Designing a Minibinder Against a Bacterial Recombinase Domain-Containing Protein

Let us begin with the two chains, the target first and then the binder as it stood at the outset.

Target, a recombinase domain-containing protein from Bacteria: MKLPYGYVLAGEEIIVHEGKADVVRSIFEYYLVGASLGKIVDMLFAKSIPSPTGNPKWTRAAVDKLLTNKKYIPIVGMKVYLDTQFEKGHRCNVDYDKAGHPRKSTRYQSSSIEME

Starting binder, a minibinder of 68 residues: MKLEDFEILEVKPVKQDGKVYLLLRLKIEEPIPPQDLEVGDYTADVKKNGNAVVYPKGQPPKEPLEFQ

Backbone model:
Amino acid sequence: MKLPYGYVLAGEEIIVHEGKADVVRSIFEYYLVGASLGKIVDMLFAKSIPSPTGNPKWTRAAVDKLLTNKKYIPIVGMKVYLDTQFEKGHRCNVDYDKAGHPRKSTRYQSSSIEME
Amino acid sequence: MKLEDFEILEVKPVKQDGKVYLLLRLKIEEPIPPQDLEVGDYTADVKKNGNAVVYPKGQPPKEPLEFQ
């Protein structure tokens, strides 16, 4: 099983790697003060912080996935996590309710939440 | 109880009329009493099936929002 960035096995127990947890906290903090995903990638690269796969540079997708991952609530706290999800929603350029959901409805896409 | 007491299974931001809400799916073993939980300046409206809608305090959605 692959552990999320910031977590490590200590014997049979999953624990927080404090140095990587500080990186995680910084990523959330940068995002909440307005940094773009690309800016966060550049800042991590400038600090010589390799990606979770060991690449010298993170991808925007990897940063985005980290920001969404609920397994970081123990590291950043529930309030910071929720603030982040709201900010991600605010940055969305598409209004779900108008762009694709009222007319295409749950009747066509029963898994869609926008039509309920 | 607190929202932090739940395992979150899914989080989905949705935008309705320019306002952002979060849809949460909370792990529960059996139906729970419907309740409002507070986190910072947010309210989480938790339903009996563990689904919840999170919104800024005092600004509930005008229409019901639910997972499918």

No binding was measured here: the structures and the outcomes alike were computed, and they remain predictions.

The site on the target had two parts. One was helical, and its Met78, Leu82 and Phe86 offered a greasy surface, with Lys70, Lys79, Tyr81, Asp83 and Gln85 around them. The other ran from Gly89 and His90 through Cys92 into a strand holding Val94, Asp95, Tyr96 and Asp97, then on to Lys98, Ala99, Gly100 and His101. This part was more polar, with exposed backbone and two acidic side chains.

The starting binder met the helices with Leu3, Ile8, Val11, Val20, Leu22, Val39, Tyr42, Val54 and Pro56. Its Lys15 and Gln16 reached the polar part. Each step below changed one or two binder residues in the current lead, and a variant became the new lead only if it was predicted to bind better. Try to guess each outcome before you hear it.

1. The first mutation was p.Asp17Met, in a binder loop. The old aspartate only grazed the target's Asp95 and Asp97. For the p.Asp17Met variant, the predicted strength of binding persisted, at about the level of the starting design, so the lead did not change. Met17 still just grazed Asp95. The swap removed a negative charge from an acidic neighborhood, but the new side chain found no firm contact of its own, which may be why little changed.

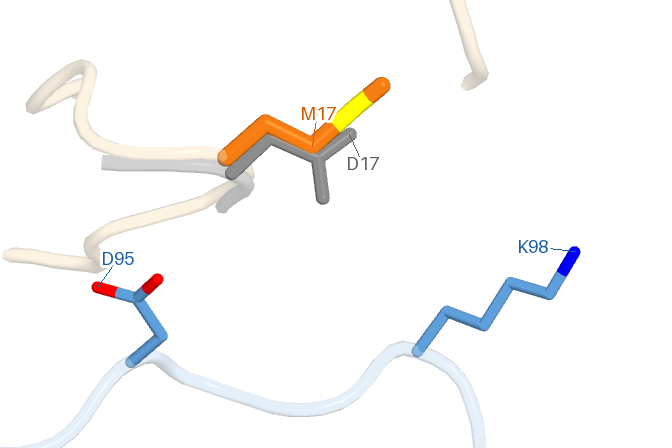
Close-up of p.Asp17Met, with the old side chain in gray, the new one in orange and the target's Asp95 and Lys98 in blue. Dashes in these pictures mark polar contacts in a single prediction; a bond that most other predictions lack is treated as absent in the text.

2. Next came p.Leu22Ile, on the binder's second strand. Leu22 lay against the target's Leu82, Gln85 and Phe86. The p.Leu22Ile variant was predicted to engage the target about as strongly as the current lead did, and it was not carried forward. Ile22 kept Gln85 and Phe86 but lost Leu82. The pose shifted, and Val11 exchanged Gln85 for Lys70, while the backbone of Ile8 gained a hydrogen bond to Lys70. Isoleucine is as greasy as leucine and much the same size, which probably explains the even result.

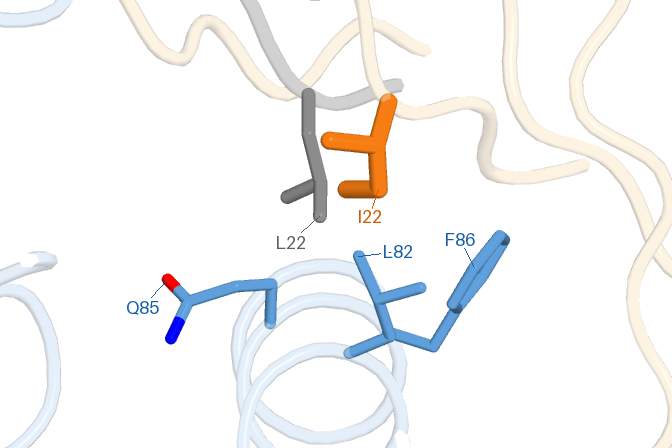
Close-up of p.Leu22Ile with the target's Leu82, Gln85 and Phe86.

3. The third step was p.Val14Ile, on the first strand. Val14 made only slight contact with the target's Tyr96. The predicted affinity conferred by p.Val14Ile roughly equaled that of the current lead, which stayed in place. In a shifted pose, Ile14 had no steady contact with the target. The old residue had contributed little there, so there was probably little to lose.

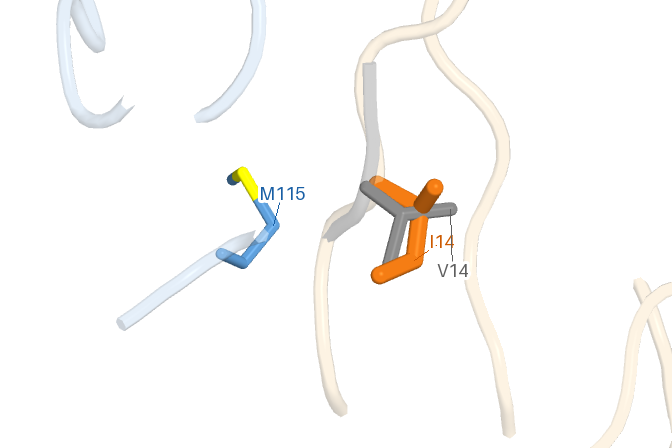
Close-up of p.Val14Ile, the old binder laid onto the new pose, with the target's Met115.

4. Then p.Lys12Leu, also on the first strand. Lys12 had no steady contact with the target. Following p.Lys12Leu, the target was predicted to be bound about as well as by the current lead, and the mutation was set aside. Leu12 settled against the target's Pro102, one greasy side chain on another. The pose moved, and Lys15 gained a backbone-to-backbone hydrogen bond with Val94. Why these additions brought no predicted benefit, the contacts do not say.

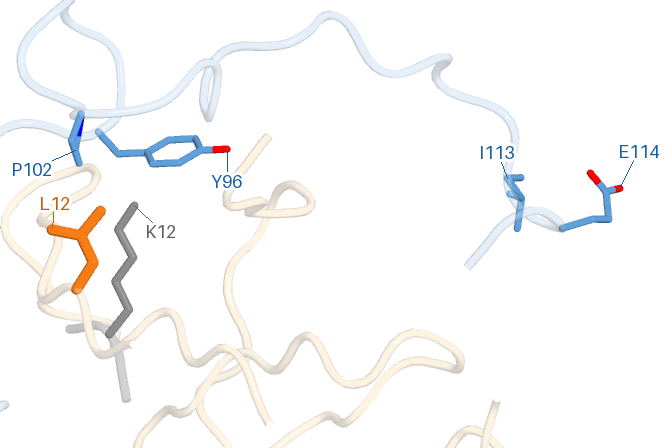
Close-up of p.Lys12Leu with the target's Tyr96, Pro102, Ile113 and Glu114.

5. The fifth mutation was p.Lys15Arg. The side chain of Lys15 held the target by hydrogen bonds to the backbone of Gly89, His90 and Cys92, and it also lay against His90. The predicted grip of the p.Lys15Arg variant on the target neither tightened nor loosened appreciably, and the lead stood. Arg15 kept all three hydrogen bonds but lost the packing against His90. Both side chains are long, positively charged and able to donate hydrogen bonds, so one could plausibly stand in for the other.

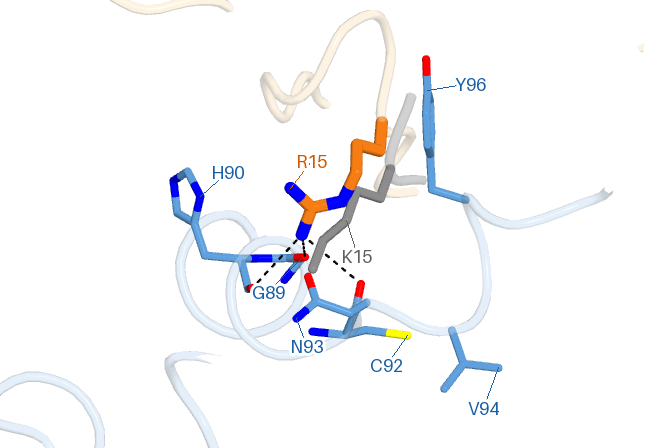
Close-up of p.Lys15Arg with the target's Gly89, His90, Cys92, Asn93, Val94 and Tyr96.

6. Step six was p.Ile8Leu, in a loop. Ile8 rested on the target's Lys70 and Met78. With p.Ile8Leu, the predicted affinity of the binder for the target stayed about where it was, and so did the lead. Leu8 kept Lys70, adding a hydrogen bond to it from the binder's backbone, and traded Met78 for Tyr81 as the pose shifted. The two side chains are equally greasy and alike in size, which likely accounts for the tie.

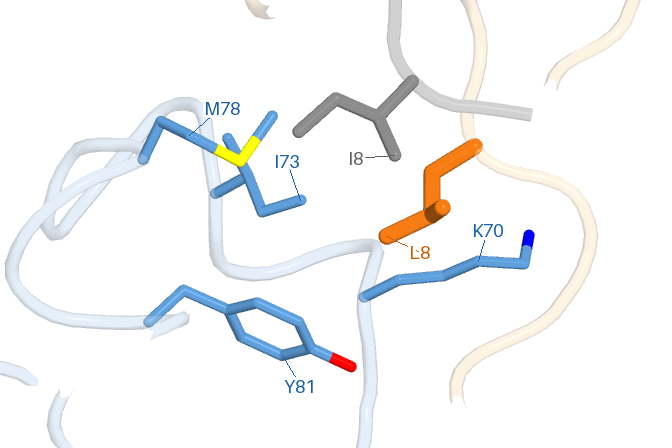
Close-up of p.Ile8Leu with the target's Lys70, Ile73, Met78 and Tyr81.

7. Position 12 came up again, this time as p.Lys12Val. The lysine, as before, had no steady contact with the target. For the p.Lys12Val variant, the strength of binding was predicted to persist, more or less unchanged, and the lead was kept. Val12 lay against the target's Pro102 and Tyr108. As with leucine, a greasy side chain found neighbors here without a predicted gain, so this spot on the edge seemed to matter little.

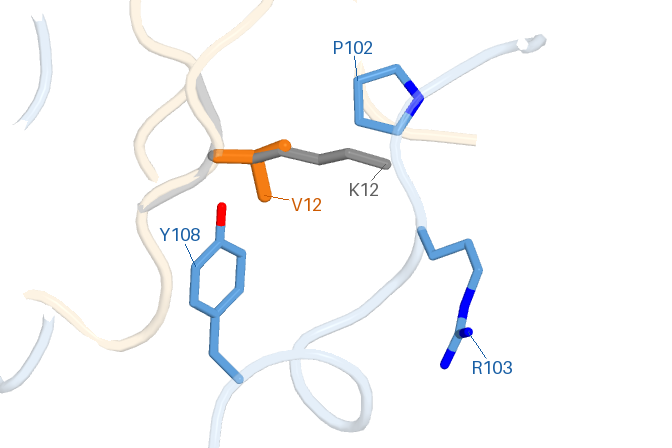
Close-up of p.Lys12Val, the old binder laid onto the new pose, with the target's Pro102, Arg103 and Tyr108.

8. The eighth step joined two mutations, p.Val11Tyr/p.Leu22Thr. Val11 packed against the target's Tyr81 and Gln85, and Leu22 against Leu82, Gln85 and Phe86. The double variant was predicted to engage the target far less strongly than the current lead did, and it was dropped. The model gave no trustworthy placement for it, so no new contacts can be described. Threonine is smaller and more polar than leucine, a poor match for Leu82 and Phe86, but the larger Tyr11 may have done harm too. The pair cannot be separated.

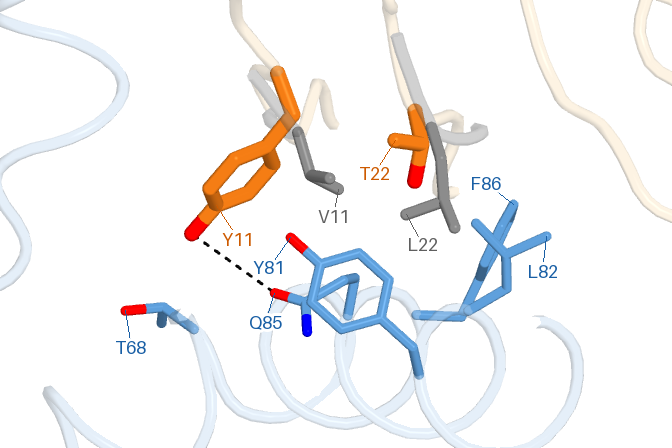
Close-up of p.Val11Tyr/p.Leu22Thr with the target's Thr68, Tyr81, Leu82, Gln85 and Phe86.

9. On the third strand came p.Val39Tyr. Val39 sat against the target's Met78, Lys79 and Leu82. The predicted affinity conferred by p.Val39Tyr exceeded that of the current lead, a plain gain, and this variant became the new lead. Tyr39 kept all three neighbors, and its side chain added a hydrogen bond to the backbone of Lys79. The pose shifted at some cost: Leu3 and Glu4 came away from Met78, and Ile8 swapped its packing on Lys70 for a backbone hydrogen bond to it. Tyrosine's ring can cover a greasy surface while its hydroxyl bonds, which probably suited this mixed spot.

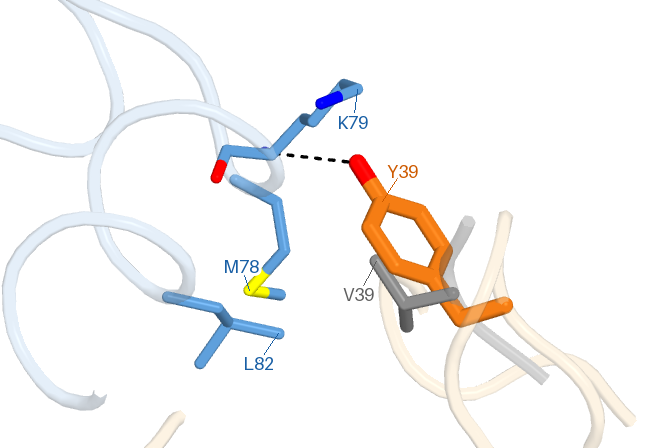
Close-up of p.Val39Tyr with the target's Met78, Lys79 and Leu82.

10. Two mutations came together once more, p.Pro13Leu/p.Leu22Ser. Pro13 lay against the target's Gly89, and Leu22 still covered Leu82, Gln85 and Phe86. Following p.Pro13Leu/p.Leu22Ser, the target was predicted to be bound far worse than by the current lead, which remained the version with Tyr39. Again no dependable pose emerged, so the new contacts are unknown. Serine is small and polar, and would leave much of the greasy surface uncovered. That is a likely contributor, though the share owed to Leu13 is unknown.

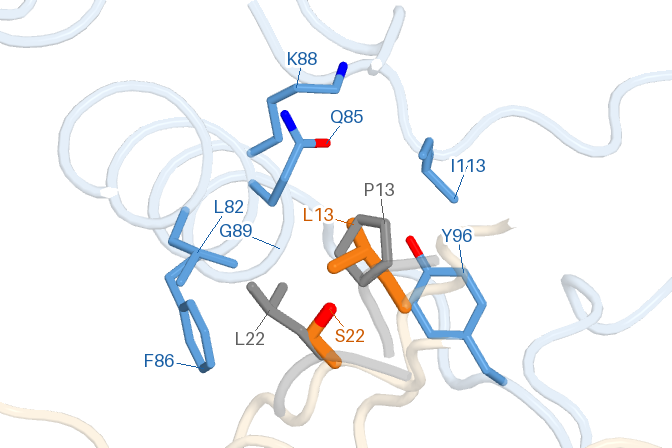
Close-up of p.Pro13Leu/p.Leu22Ser with the target's Leu82, Gln85, Phe86, Lys88, Gly89, Tyr96 and Ile113.

11. Near the end of the binder chain, the next step was p.Glu66Asn/p.Phe67Leu. Glu66 made a hydrogen bond from its backbone to the target's Tyr96, while Phe67 had no steady contact. The grip of the double variant on the target was predicted to tighten, plainly, and it took over as lead. Asn66 now used its side chain to hydrogen-bond the backbone of Ala99, and Leu67 lay on Tyr96. Nearby, Lys15 packed on Asp95, the side chain of Gln16 bonded to the backbone of Asp97, and Asp17 paired backbone to backbone with Tyr96. Val14 and Leu65 lost their hold on Tyr96. The fuller contact with the strand may explain the gain, but the two mutations were never tested apart.

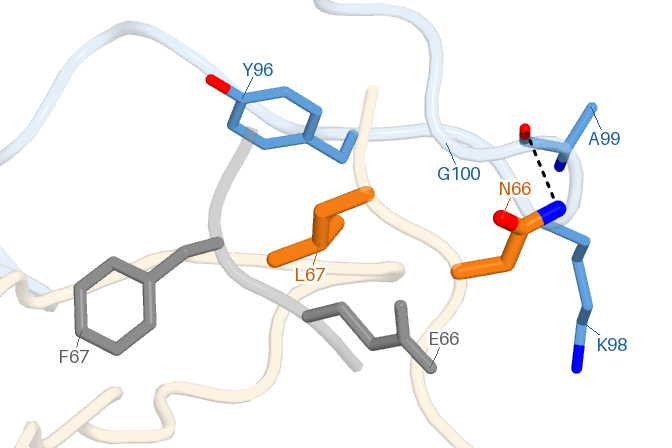
Close-up of p.Glu66Asn/p.Phe67Leu, the old binder laid onto the new pose, with the target's Tyr96, Lys98, Ala99 and Gly100.

12. The mutation p.Asp17Met then returned, in this new setting. Asp17 now held the target through its backbone, with hydrogen bonds to Asp95 and to the backbone of Tyr96. With p.Asp17Met, the predicted affinity of the binder for the target rose, again plainly, and the variant became the lead. Both backbone bonds remained, and the methionine side chain packed on Asp97 and Lys98, while Pro13 lost Gly89. In the first step Met17 had only grazed the target; here it had real contact, and no longer set a negative charge beside Asp95 and Asp97. Together these plausibly account for the difference.

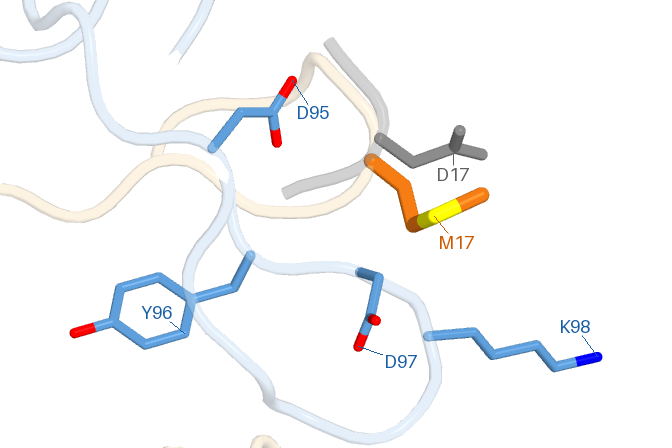
Close-up of p.Asp17Met with the target's Asp95, Tyr96, Asp97 and Lys98.

13. Next was p.Val20Leu, on the second strand. Val20 packed against the target's Phe86, Gly89 and His90. For the p.Val20Leu variant, the predicted strength of binding shrank greatly, and the lead was retained. Leu20 touched the same three residues, and Pro13 regained Gly89. Elsewhere, Ile8 lost its backbone hydrogen bond to Lys70, Tyr42 lost Leu82 and Pro56 lost Phe86. The larger side chain may have crowded a close fit, though the contacts alone hardly explain so large a drop.

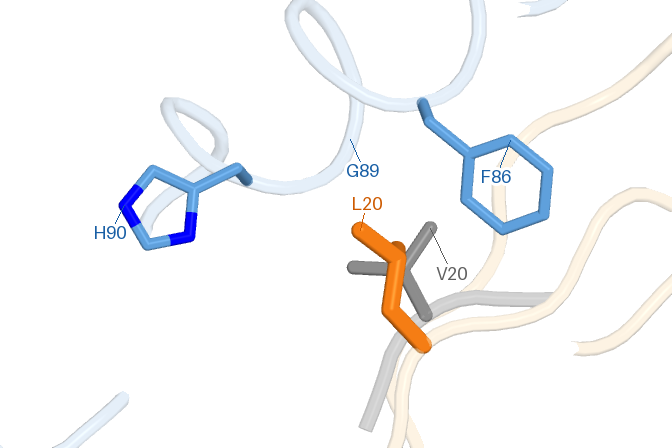
Close-up of p.Val20Leu with the target's Phe86, Gly89 and His90.

14. Near the start of the binder came p.Leu3Ala. Leu3 lay on the target's Met78. The p.Leu3Ala variant was predicted to engage the target less strongly than the current lead did, a plain loss, so leucine stayed. Ala3 had no steady contact. Ile8 picked up packing on Lys70, but Tyr39 lost both its hydrogen bond to the backbone of Lys79 and its contact with Leu82. Alanine is probably too small to cover Met78.

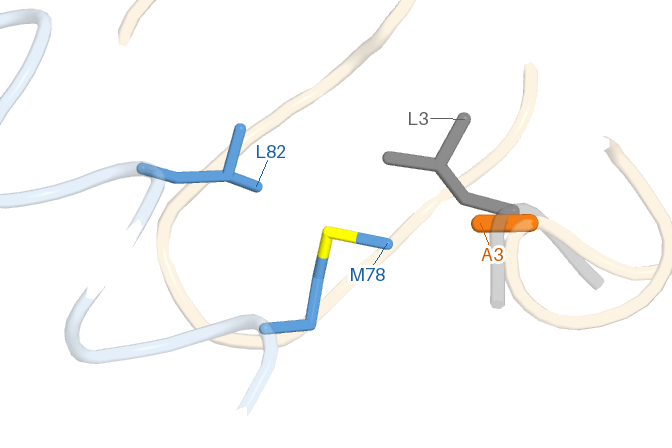
Close-up of p.Leu3Ala with the target's Met78 and Leu82.

15. Another pair followed, p.Gly18Arg/p.Tyr42Glu. Gly18 hydrogen-bonded to the target's Asp95 through its backbone. Tyr42 packed on Leu82 and Phe86 and hydrogen-bonded to Asp83. The predicted affinity conferred by p.Gly18Arg/p.Tyr42Glu trailed that of the current lead by a wide margin, and neither mutation was kept. No reliable pose was available to show what replaced the old contacts. Glutamate would bring a negative charge toward Asp83 and give up the aromatic ring, a likely part of the trouble, but the effect of Arg18 cannot be set apart.

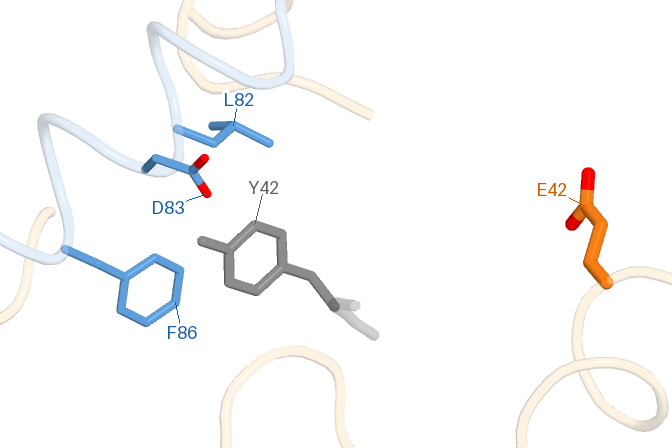
Close-up of p.Tyr42Glu, the variant laid onto the earlier design's pose, with the target's Leu82, Asp83 and Phe86.

16. The next pair was p.Glu4Val/p.Lys15Val. Glu4 just grazed the target's Met78. Lys15 hydrogen-bonded through its side chain to the backbone of His90 and Cys92, packed on His90 and Asp95, and paired backbone to backbone with Tyr96. Following p.Glu4Val/p.Lys15Val, the target was predicted to be bound worse than by the current lead, which was left unaltered. Val4 packed on Met78, and Val15 kept the backbone pairing and touched Gly89 and Asp95. Gone were the side-chain bonds of Lys15, along with hydrogen bonds made by Ile8, Gln16 and Gln68. Valine's side chain cannot hydrogen-bond, which probably hurt at position 15, although the two mutations were not separated.

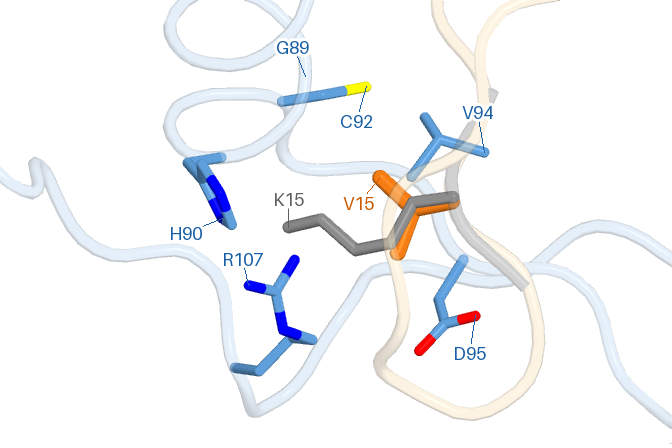
Close-up of p.Lys15Val with the target's Gly89, His90, Cys92, Val94, Asp95 and Arg107.

The best design overall was therefore the one that emerged from step 12, carrying p.Asp17Met, p.Val39Tyr, p.Glu66Asn and p.Phe67Leu. It was predicted to bind far better than the starting binder.

Best design: MKLEDFEILEVKPVKQMGKVYLLLRLKIEEPIPPQDLEYGDYTADVKKNGNAVVYPKGQPPKEPLNLQ

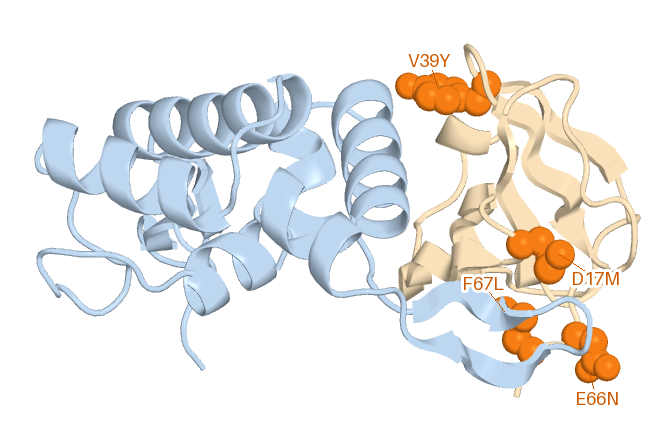
The whole final complex, with the target in pale blue, the binder in pale orange and the side chains that differ from the start as orange spheres.

What, then, did this target want from a binder, as far as the predictions go? Against the helices, they favored greasy side chains of the right size. Leucine at position 3 covered Met78, and alanine fell short. Position 8 accepted isoleucine or leucine. Position 20 favored valine over leucine. Position 22 accepted leucine or isoleucine, while the small polar threonine and serine appeared only in pairs that fared far worse, so suspicion falls on them without proof.

Where the greasy surface met polar groups, tyrosine looked well suited. At position 39 it outdid valine, and at position 42 it reached both Phe86 and Asp83. An acid at 42 is best avoided, with the caution that it was tried only alongside Arg18.

Along the strand, the predictions favored hydrogen bonds to the target's backbone. Position 15 suited a long, positively charged side chain, lysine or arginine, and valine there looked doubtful. Methionine at 17 helped once it packed on Asp97 and Lys98, but not when it merely grazed the target. Asparagine at 66 and leucine at 67 helped as a pair. Positions 12 and 14 tolerated greasy replacements without gain, a reminder that a new contact is not always a better binder.